# Shaping a nanobody loop against a dehydrogenase domain

Let's begin with an isoleucine. It lies on a strand of our target, where a binder can reach both its greasy side chain and its backbone. The target is the NAD binding domain of a 6-phosphogluconate dehydrogenase family protein from Mycobacteriales, and the binder is a nanobody.

Here is the target: MCVLGLGLIGGSIMRATAAAGREVFGYNRSVEGAHGARTEGFDASTDLSATLNRAADIEALIVLAVPMPALPNMLAHIRESAPTVR

And here is the starting nanobody: QVQLQESGGGLVAAGGSLRLSCAASGNISRFASVGWYRQAPGKERELVASISRSGSTNYADSVKGRFTISRDNAKNTVYLAMASLKPEDTAVYYCAAARFKILLPGGEYLEVYHYWGQGTQVTVSS

Nothing here is measured in a lab: every structure and every outcome is computed by a model. Numbering runs sequentially along each chain, with no antibody scheme.

Our isoleucine is the target's I62. The nanobody's long CDR3 loop covers it with F100 and I102, while the backbone of its L103 pairs with the target strand. At the edge of the site, CDR1 and CDR2 offer arginines to the target's D57 and E59. Each step mutates the running best and is compared with it.

## 1. Positions 101, 105 and 114

We change K to P at position 101, P to I at position 105 and H to N at position 114, all in CDR3. The result is predicted to bind better and becomes the running best.

Where lysine only grazed the target's I62, P101 makes a backbone hydrogen bond with it and rests on L61. I105 trades the target's M68 for a hydrophobic patch of I9, L64 and A65. N114 gives up histidine's packing but adds the target's S81 to its backbone hydrogen bonds with I78 and R79. Meanwhile, the binder's R30 moves its salt bridge from D57 to E59, which R53 releases. We cannot yet divide the credit.

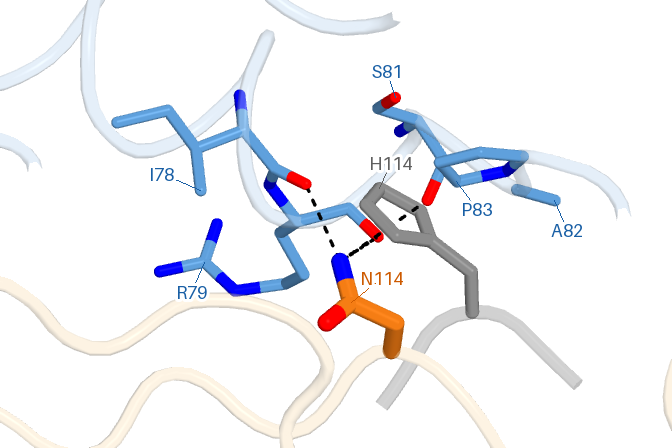
H to N at position 114 beside target I78, R79 and S81, with the old side chain gray, the new one orange and target residues blue. Each close-up shows one of several predicted models, with close polar atoms joined by dashes; the text goes by what most predictions agree on, which may be fewer bonds.

## 2. Positions 30, 101 and 105

Next come R to S at position 30 in CDR1, P to K at position 101 and I to P at position 105. By the model, this design is far less likely to bind.

The pose shifts. Serine loses arginine's salt bridge to the target's E59 and its hydrogen bonds to the backbone of A56 and D57. The two reversions give up the I62 backbone bond and the patch around I9. Any of these losses could matter.

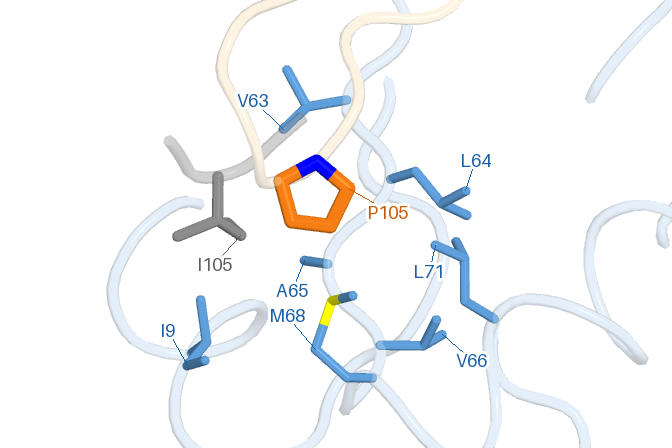
I to P at position 105, with target I9, L64, A65 and M68.

## 3. Positions 27 and 113

N to D at position 27 in CDR1, together with Y to D at position 113 in CDR3, is predicted to diminish binding sharply.

No reliable pose emerges. The asparagine only brushes the target's V85 and R86, and the tyrosine its R79, so the old contacts do not explain so large a drop.

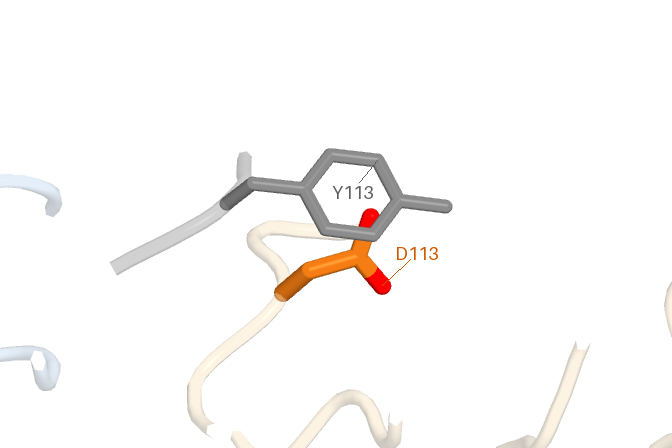
Y to D at position 113, with no target residue near enough to draw.

## 4. Positions 27, 31 and 109

Now we try N to G at position 27, F to Y at position 31 and Y to N at position 109. This nanobody is predicted to bind worse.

Y31 leans on the target's V85 just as phenylalanine did, while positions 27 and 109 lose already faint contacts. Farther off, the binder's L103 stops packing against the target's L61 and V63, so the cost may be indirect.

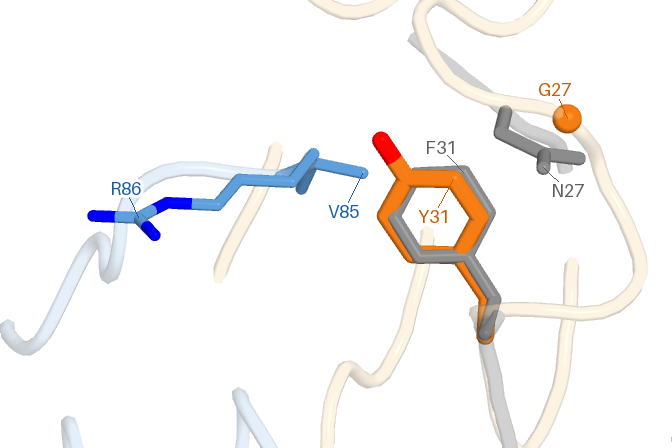
F to Y at position 31 and N to G at position 27, near target V85 and R86.

## 5. Positions 99, 103 and 114

Take R to P at position 99, L to F at position 103 and N to A at position 114. The model finds binding much less likely and cannot place the nanobody with confidence.

In the running best, R99 lies against the target's A56, P83 and V85, L103 pairs with the strand, and N114 bonds to the backbone around R79. Proline constrains the loop, phenylalanine adds bulk, and alanine has no side chain hydrogen bonds to offer. The culprit is unclear.

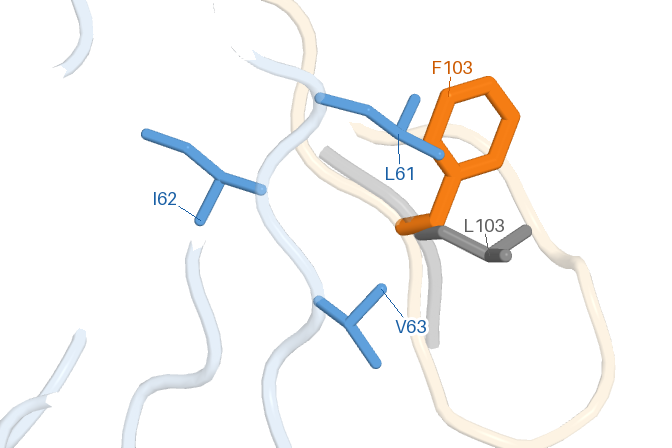
L to F at position 103, beside target L61, I62 and V63.

## 6. Positions 31, 112 and 115

With F to Q at position 31, V to Q at position 112 and Y to R at position 115, the design is predicted to bind far worse.

The old side chains cover the target's V85, its I78 and R79, and its A82, respectively. Their polar replacements plausibly suit these largely nonpolar surfaces poorly, but there is no dependable pose to check.

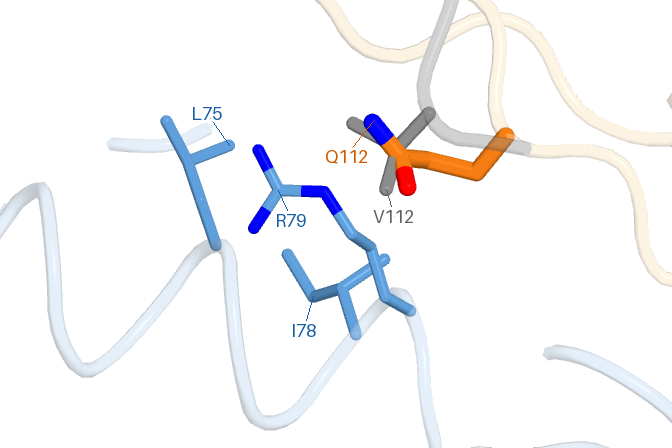
V to Q at position 112, near target L75, I78 and R79.

## 7. Position 101

Here is a single mutation, P to A at position 101. Predicted binding is essentially unchanged, and we keep proline.

Alanine loses the packing on the target's L61 but retains the backbone hydrogen bond to I62. Apparently the proline ring is dispensable.

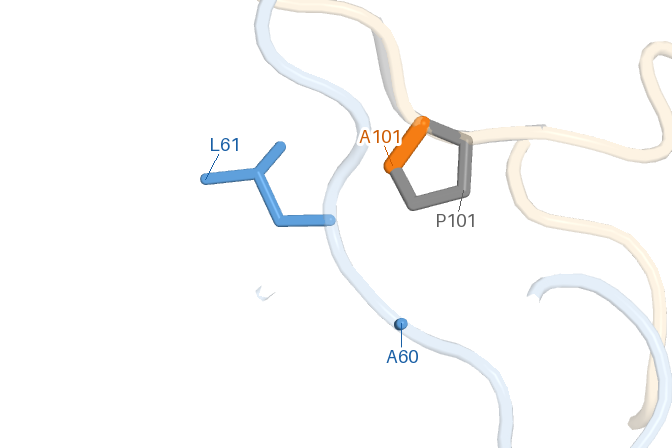
P to A at position 101, next to target A60 and L61.

## 8. Positions 105 and 114

I to F at position 105 and N to A at position 114 make the nanobody far less likely to bind, by the model.

Again there is no trustworthy pose. A rigid ring may not fit where isoleucine meets the target's I9, L64 and A65. But alanine at 114 also appears in step 5, and losing asparagine's hydrogen bonds could contribute to both results.

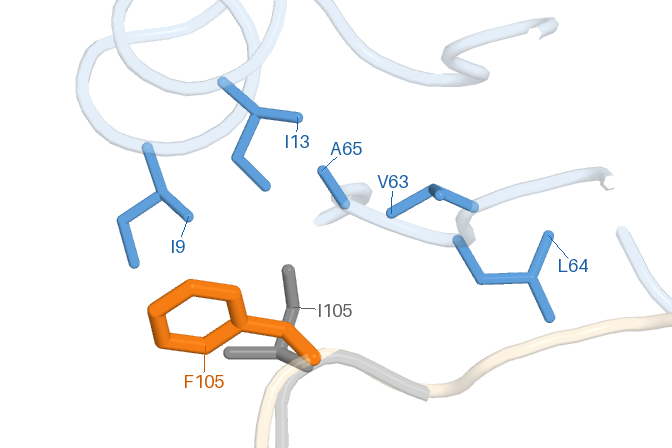
I to F at position 105, among target I9, I13, L64 and A65.

## 9. Positions 27, 30 and 103

This step combines N to F at position 27, R to Y at position 30 and L to M at position 103. The combination is predicted to diminish binding.

F27 finds no lasting partner. Y30 settles on the target's V85 and abandons E59, although the binder's R53 picks up that salt bridge. M103 preserves the backbone pairing but loses the target's V63. The drop could come from either 30 or 103.

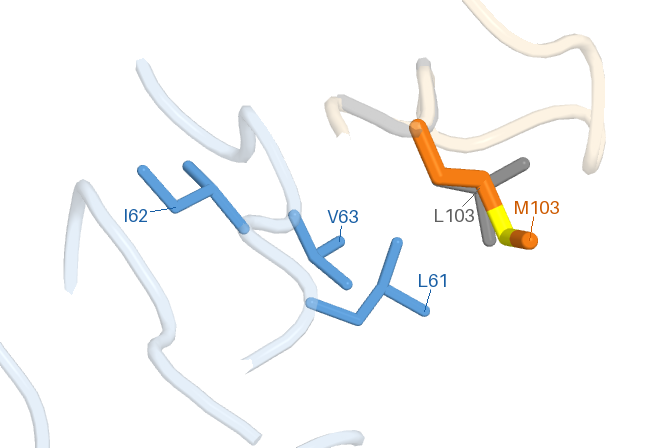
L to M at position 103, beside target L61, I62 and V63.

## 10. Positions 104 and 110

What about L to N at position 104 and L to S at position 110? By the model, the design is less likely to bind.

These CDR3 leucines cover the target's L64 and L75. Asparagine hardly reaches the former, and serine lets go of the latter. The likely cost is hydrophobic surface left uncovered.

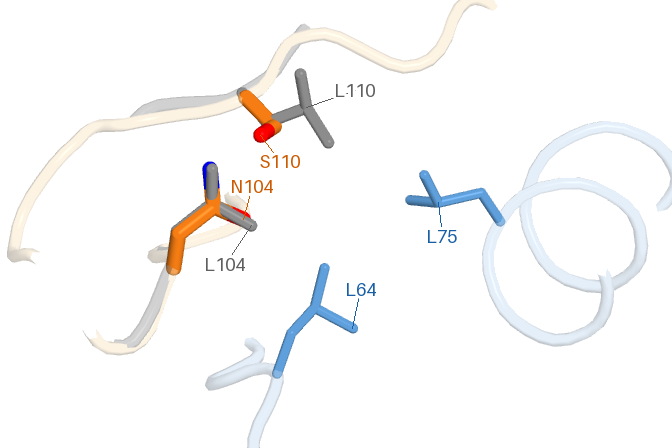
L to N at position 104 and L to S at position 110, with target L64 and L75.

## 11. Positions 30, 100 and 115

We make R to Y at position 30, F to Y at position 100 and Y to F at position 115, and the design is predicted to bind worse.

Y100 stays in the pocket formed by the target's L52, A56, I62 and I78, gaining a hydrogen bond to S81 but losing P83. F115 lacks tyrosine's hydrogen bond to the P83 backbone, and Y30 cannot form the E59 salt bridge. With those losses alongside it, we cannot judge Y100 alone.

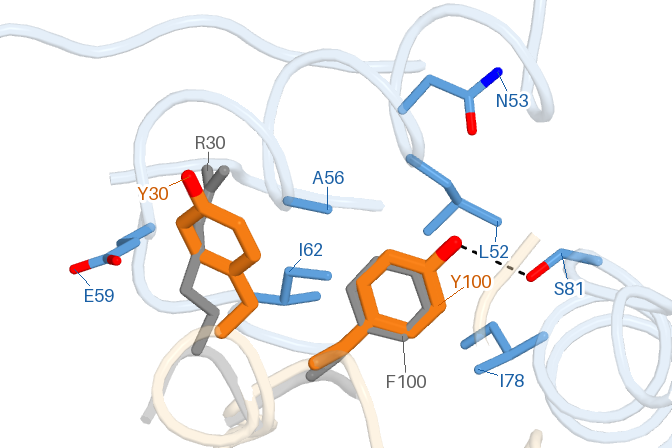
F to Y at position 100 and R to Y at position 30, with target L52, A56, E59, I62 and S81.

## 12. Position 30

On its own, R to E at position 30 is predicted to diminish binding.

Glutamate brings a negative charge toward the target's acidic D57 and E59, and both the salt bridge and the backbone hydrogen bonds disappear. Serine and tyrosine lose them too, which suggests that arginine's reach and positive charge are what this edge favors.

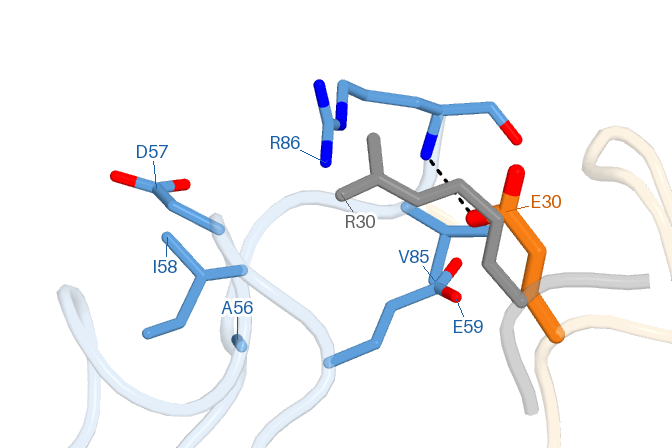
R to E at position 30, near target A56, D57 and E59.

## 13. Positions 26, 105 and 114

Consider G to I at position 26 in CDR1, I to M at position 105 and N to W at position 114. The model rates this design much less likely to bind.

It yields no convincing pose. Glycine scarcely meets the target's V85, but may permit a backbone shape that isoleucine resists. Methionine changes the fit near the target's I9, and tryptophan puts a large ring where a small amide bonds to the target backbone. We cannot separate these effects.

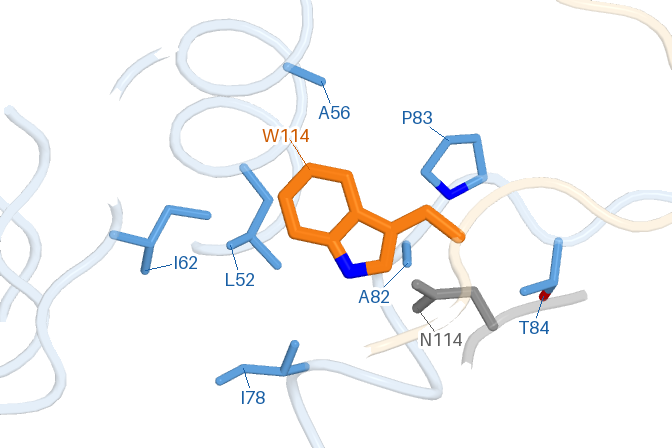
N to W at position 114, with target I78, A82, P83 and T84.

## 14. Positions 26, 104 and 112

G to I at position 26 returns, with L to F at position 104 and V to Y at position 112. This version is predicted to bind far worse.

The model cannot settle on a pose. Aromatic rings replace smaller side chains that sit against the target's L64, I78 and R79, so crowding is possible. So is a problem at position 26, shared with the previous step.

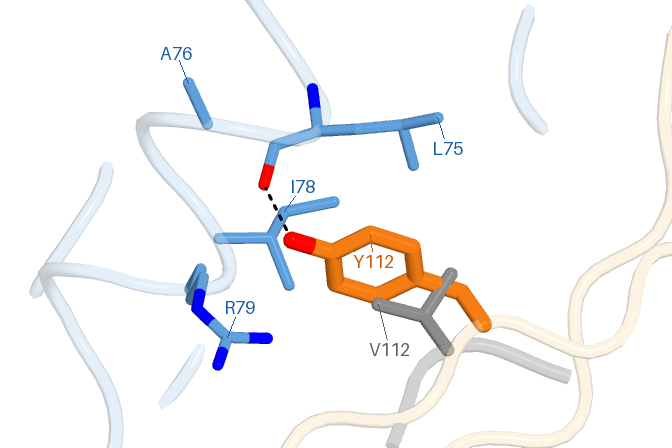
V to Y at position 112, near target L75, I78 and R79.

## 15. Positions 101 and 105

Pairing P to E at position 101 with I to P at position 105 is predicted to diminish binding greatly.

E101 keeps both the packing on the target's L61 and the backbone bond to I62. P105, however, leaves the target's I9 and A65 for M68 and L71, though it still touches L64. Since step 2 also puts proline here, suspicion falls on position 105, although glutamate's charge is not cleared.

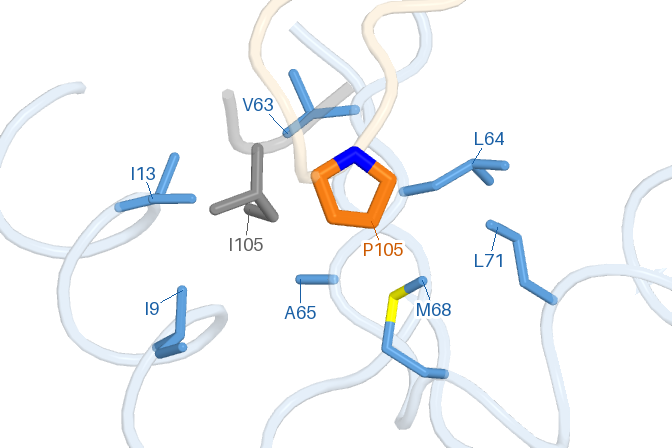
I to P at position 105, with target I9, L64, A65, M68 and L71.

## 16. Position 99

R to T at position 99 is predicted to boost binding, and this design becomes the running best.

Threonine touches only the target's P83, giving up A56 and V85. The binder's N114 also loses its hydrogen bonds to I78 and R79, packing against R79 instead. The contacts do not explain the gain. Perhaps a short, branched side chain steadies the base of CDR3.

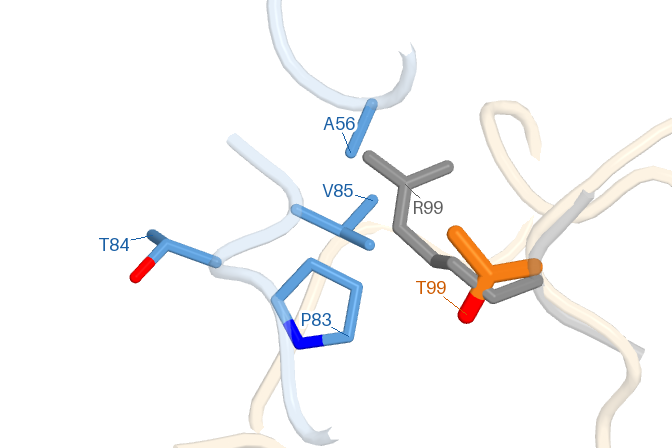
R to T at position 99, with target A56, P83 and V85.

## 17. Position 109

With Y to F at position 109, the nanobody is about as likely to bind as before, by the model, so tyrosine stays.

Either ring merely skims the target's L61. The hydroxyl seems to contribute little.

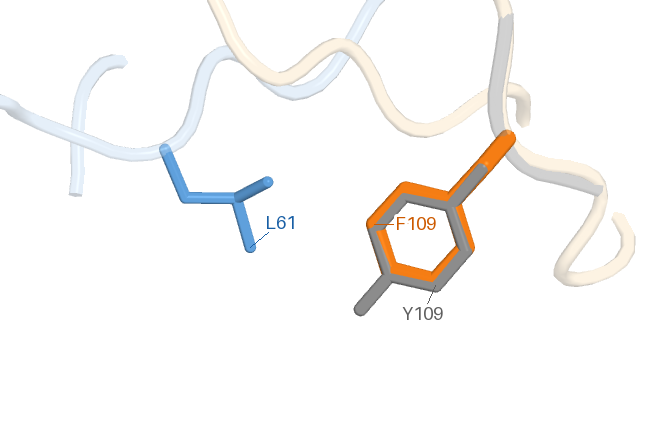
Y to F at position 109, beside target L61.

## 18. Positions 100 and 103

We change F to W at position 100 and L to I at position 103. The design is predicted to bind better, and we carry both mutations forward.

Tryptophan keeps phenylalanine's contacts with the target's L52, A55, A56, I62, I78 and P83. It also reaches S81 and hydrogen bonds to the L52 backbone, which its ring NH makes possible. I103 maintains the strand pairing and regains the target's V63, lost in step 16. Either mutation, or both, could account for the gain.

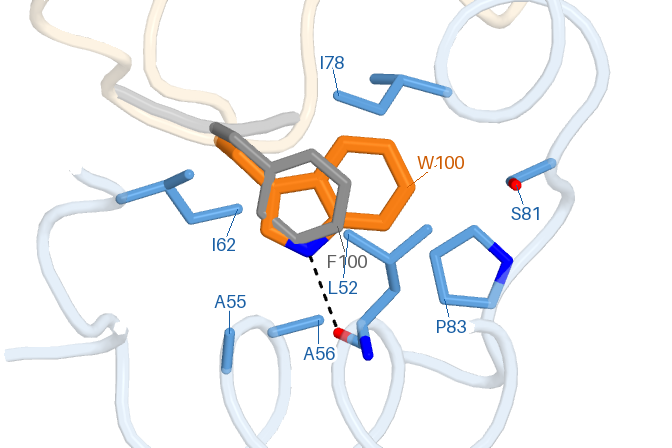
F to W at position 100, among target L52, A55, A56, I62, I78, S81 and P83.

## What this target wants

The best design overall comes from step 18 and is predicted to bind far better than the start. It carries T99, W100, P101, I103, I105 and N114.

Here is its sequence: QVQLQESGGGLVAAGGSLRLSCAASGNISRFASVGWYRQAPGKERELVASISRSGSTNYADSVKGRFTISRDNAKNTVYLAMASLKPEDTAVYYCAAATWPIILIGGEYLEVYNYWGQGTQVTVSS

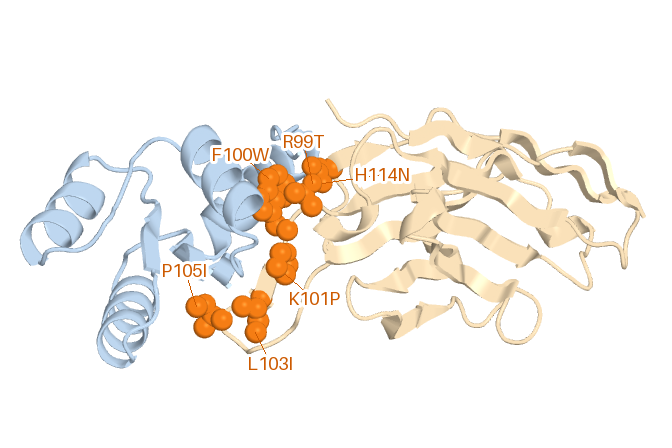
The final complex, with the target pale blue, the binder pale orange and side chains that differ from the start as orange spheres.

The predictions favor a CDR3 that pairs with the target's strand at I62 and L64, through binder positions 101 and 103, and surrounds it with hydrophobic side chains. That means a large aromatic at 100 for the pocket beside I62, and aliphatic residues at 102 through 105, with I105 reaching the target's I9. Position 101 accepts proline or alanine, and 109 either tyrosine or phenylalanine.

Around that core, they favor arginine at 30 facing the target's E59, and threonine over arginine at 99. The best design also keeps V112 against the target's I78, and N114 and Y115 bonded to the backbone of S81 and P83.

Above all, the predictions argue against an acid at 30 and, less directly, proline at 105. Polar replacements at 104, 110 and 112, extra bulk at 26, 104, 105 or 112, and alanine or tryptophan at 114 also accompany worse predicted binding, though only ever in combination with other mutations.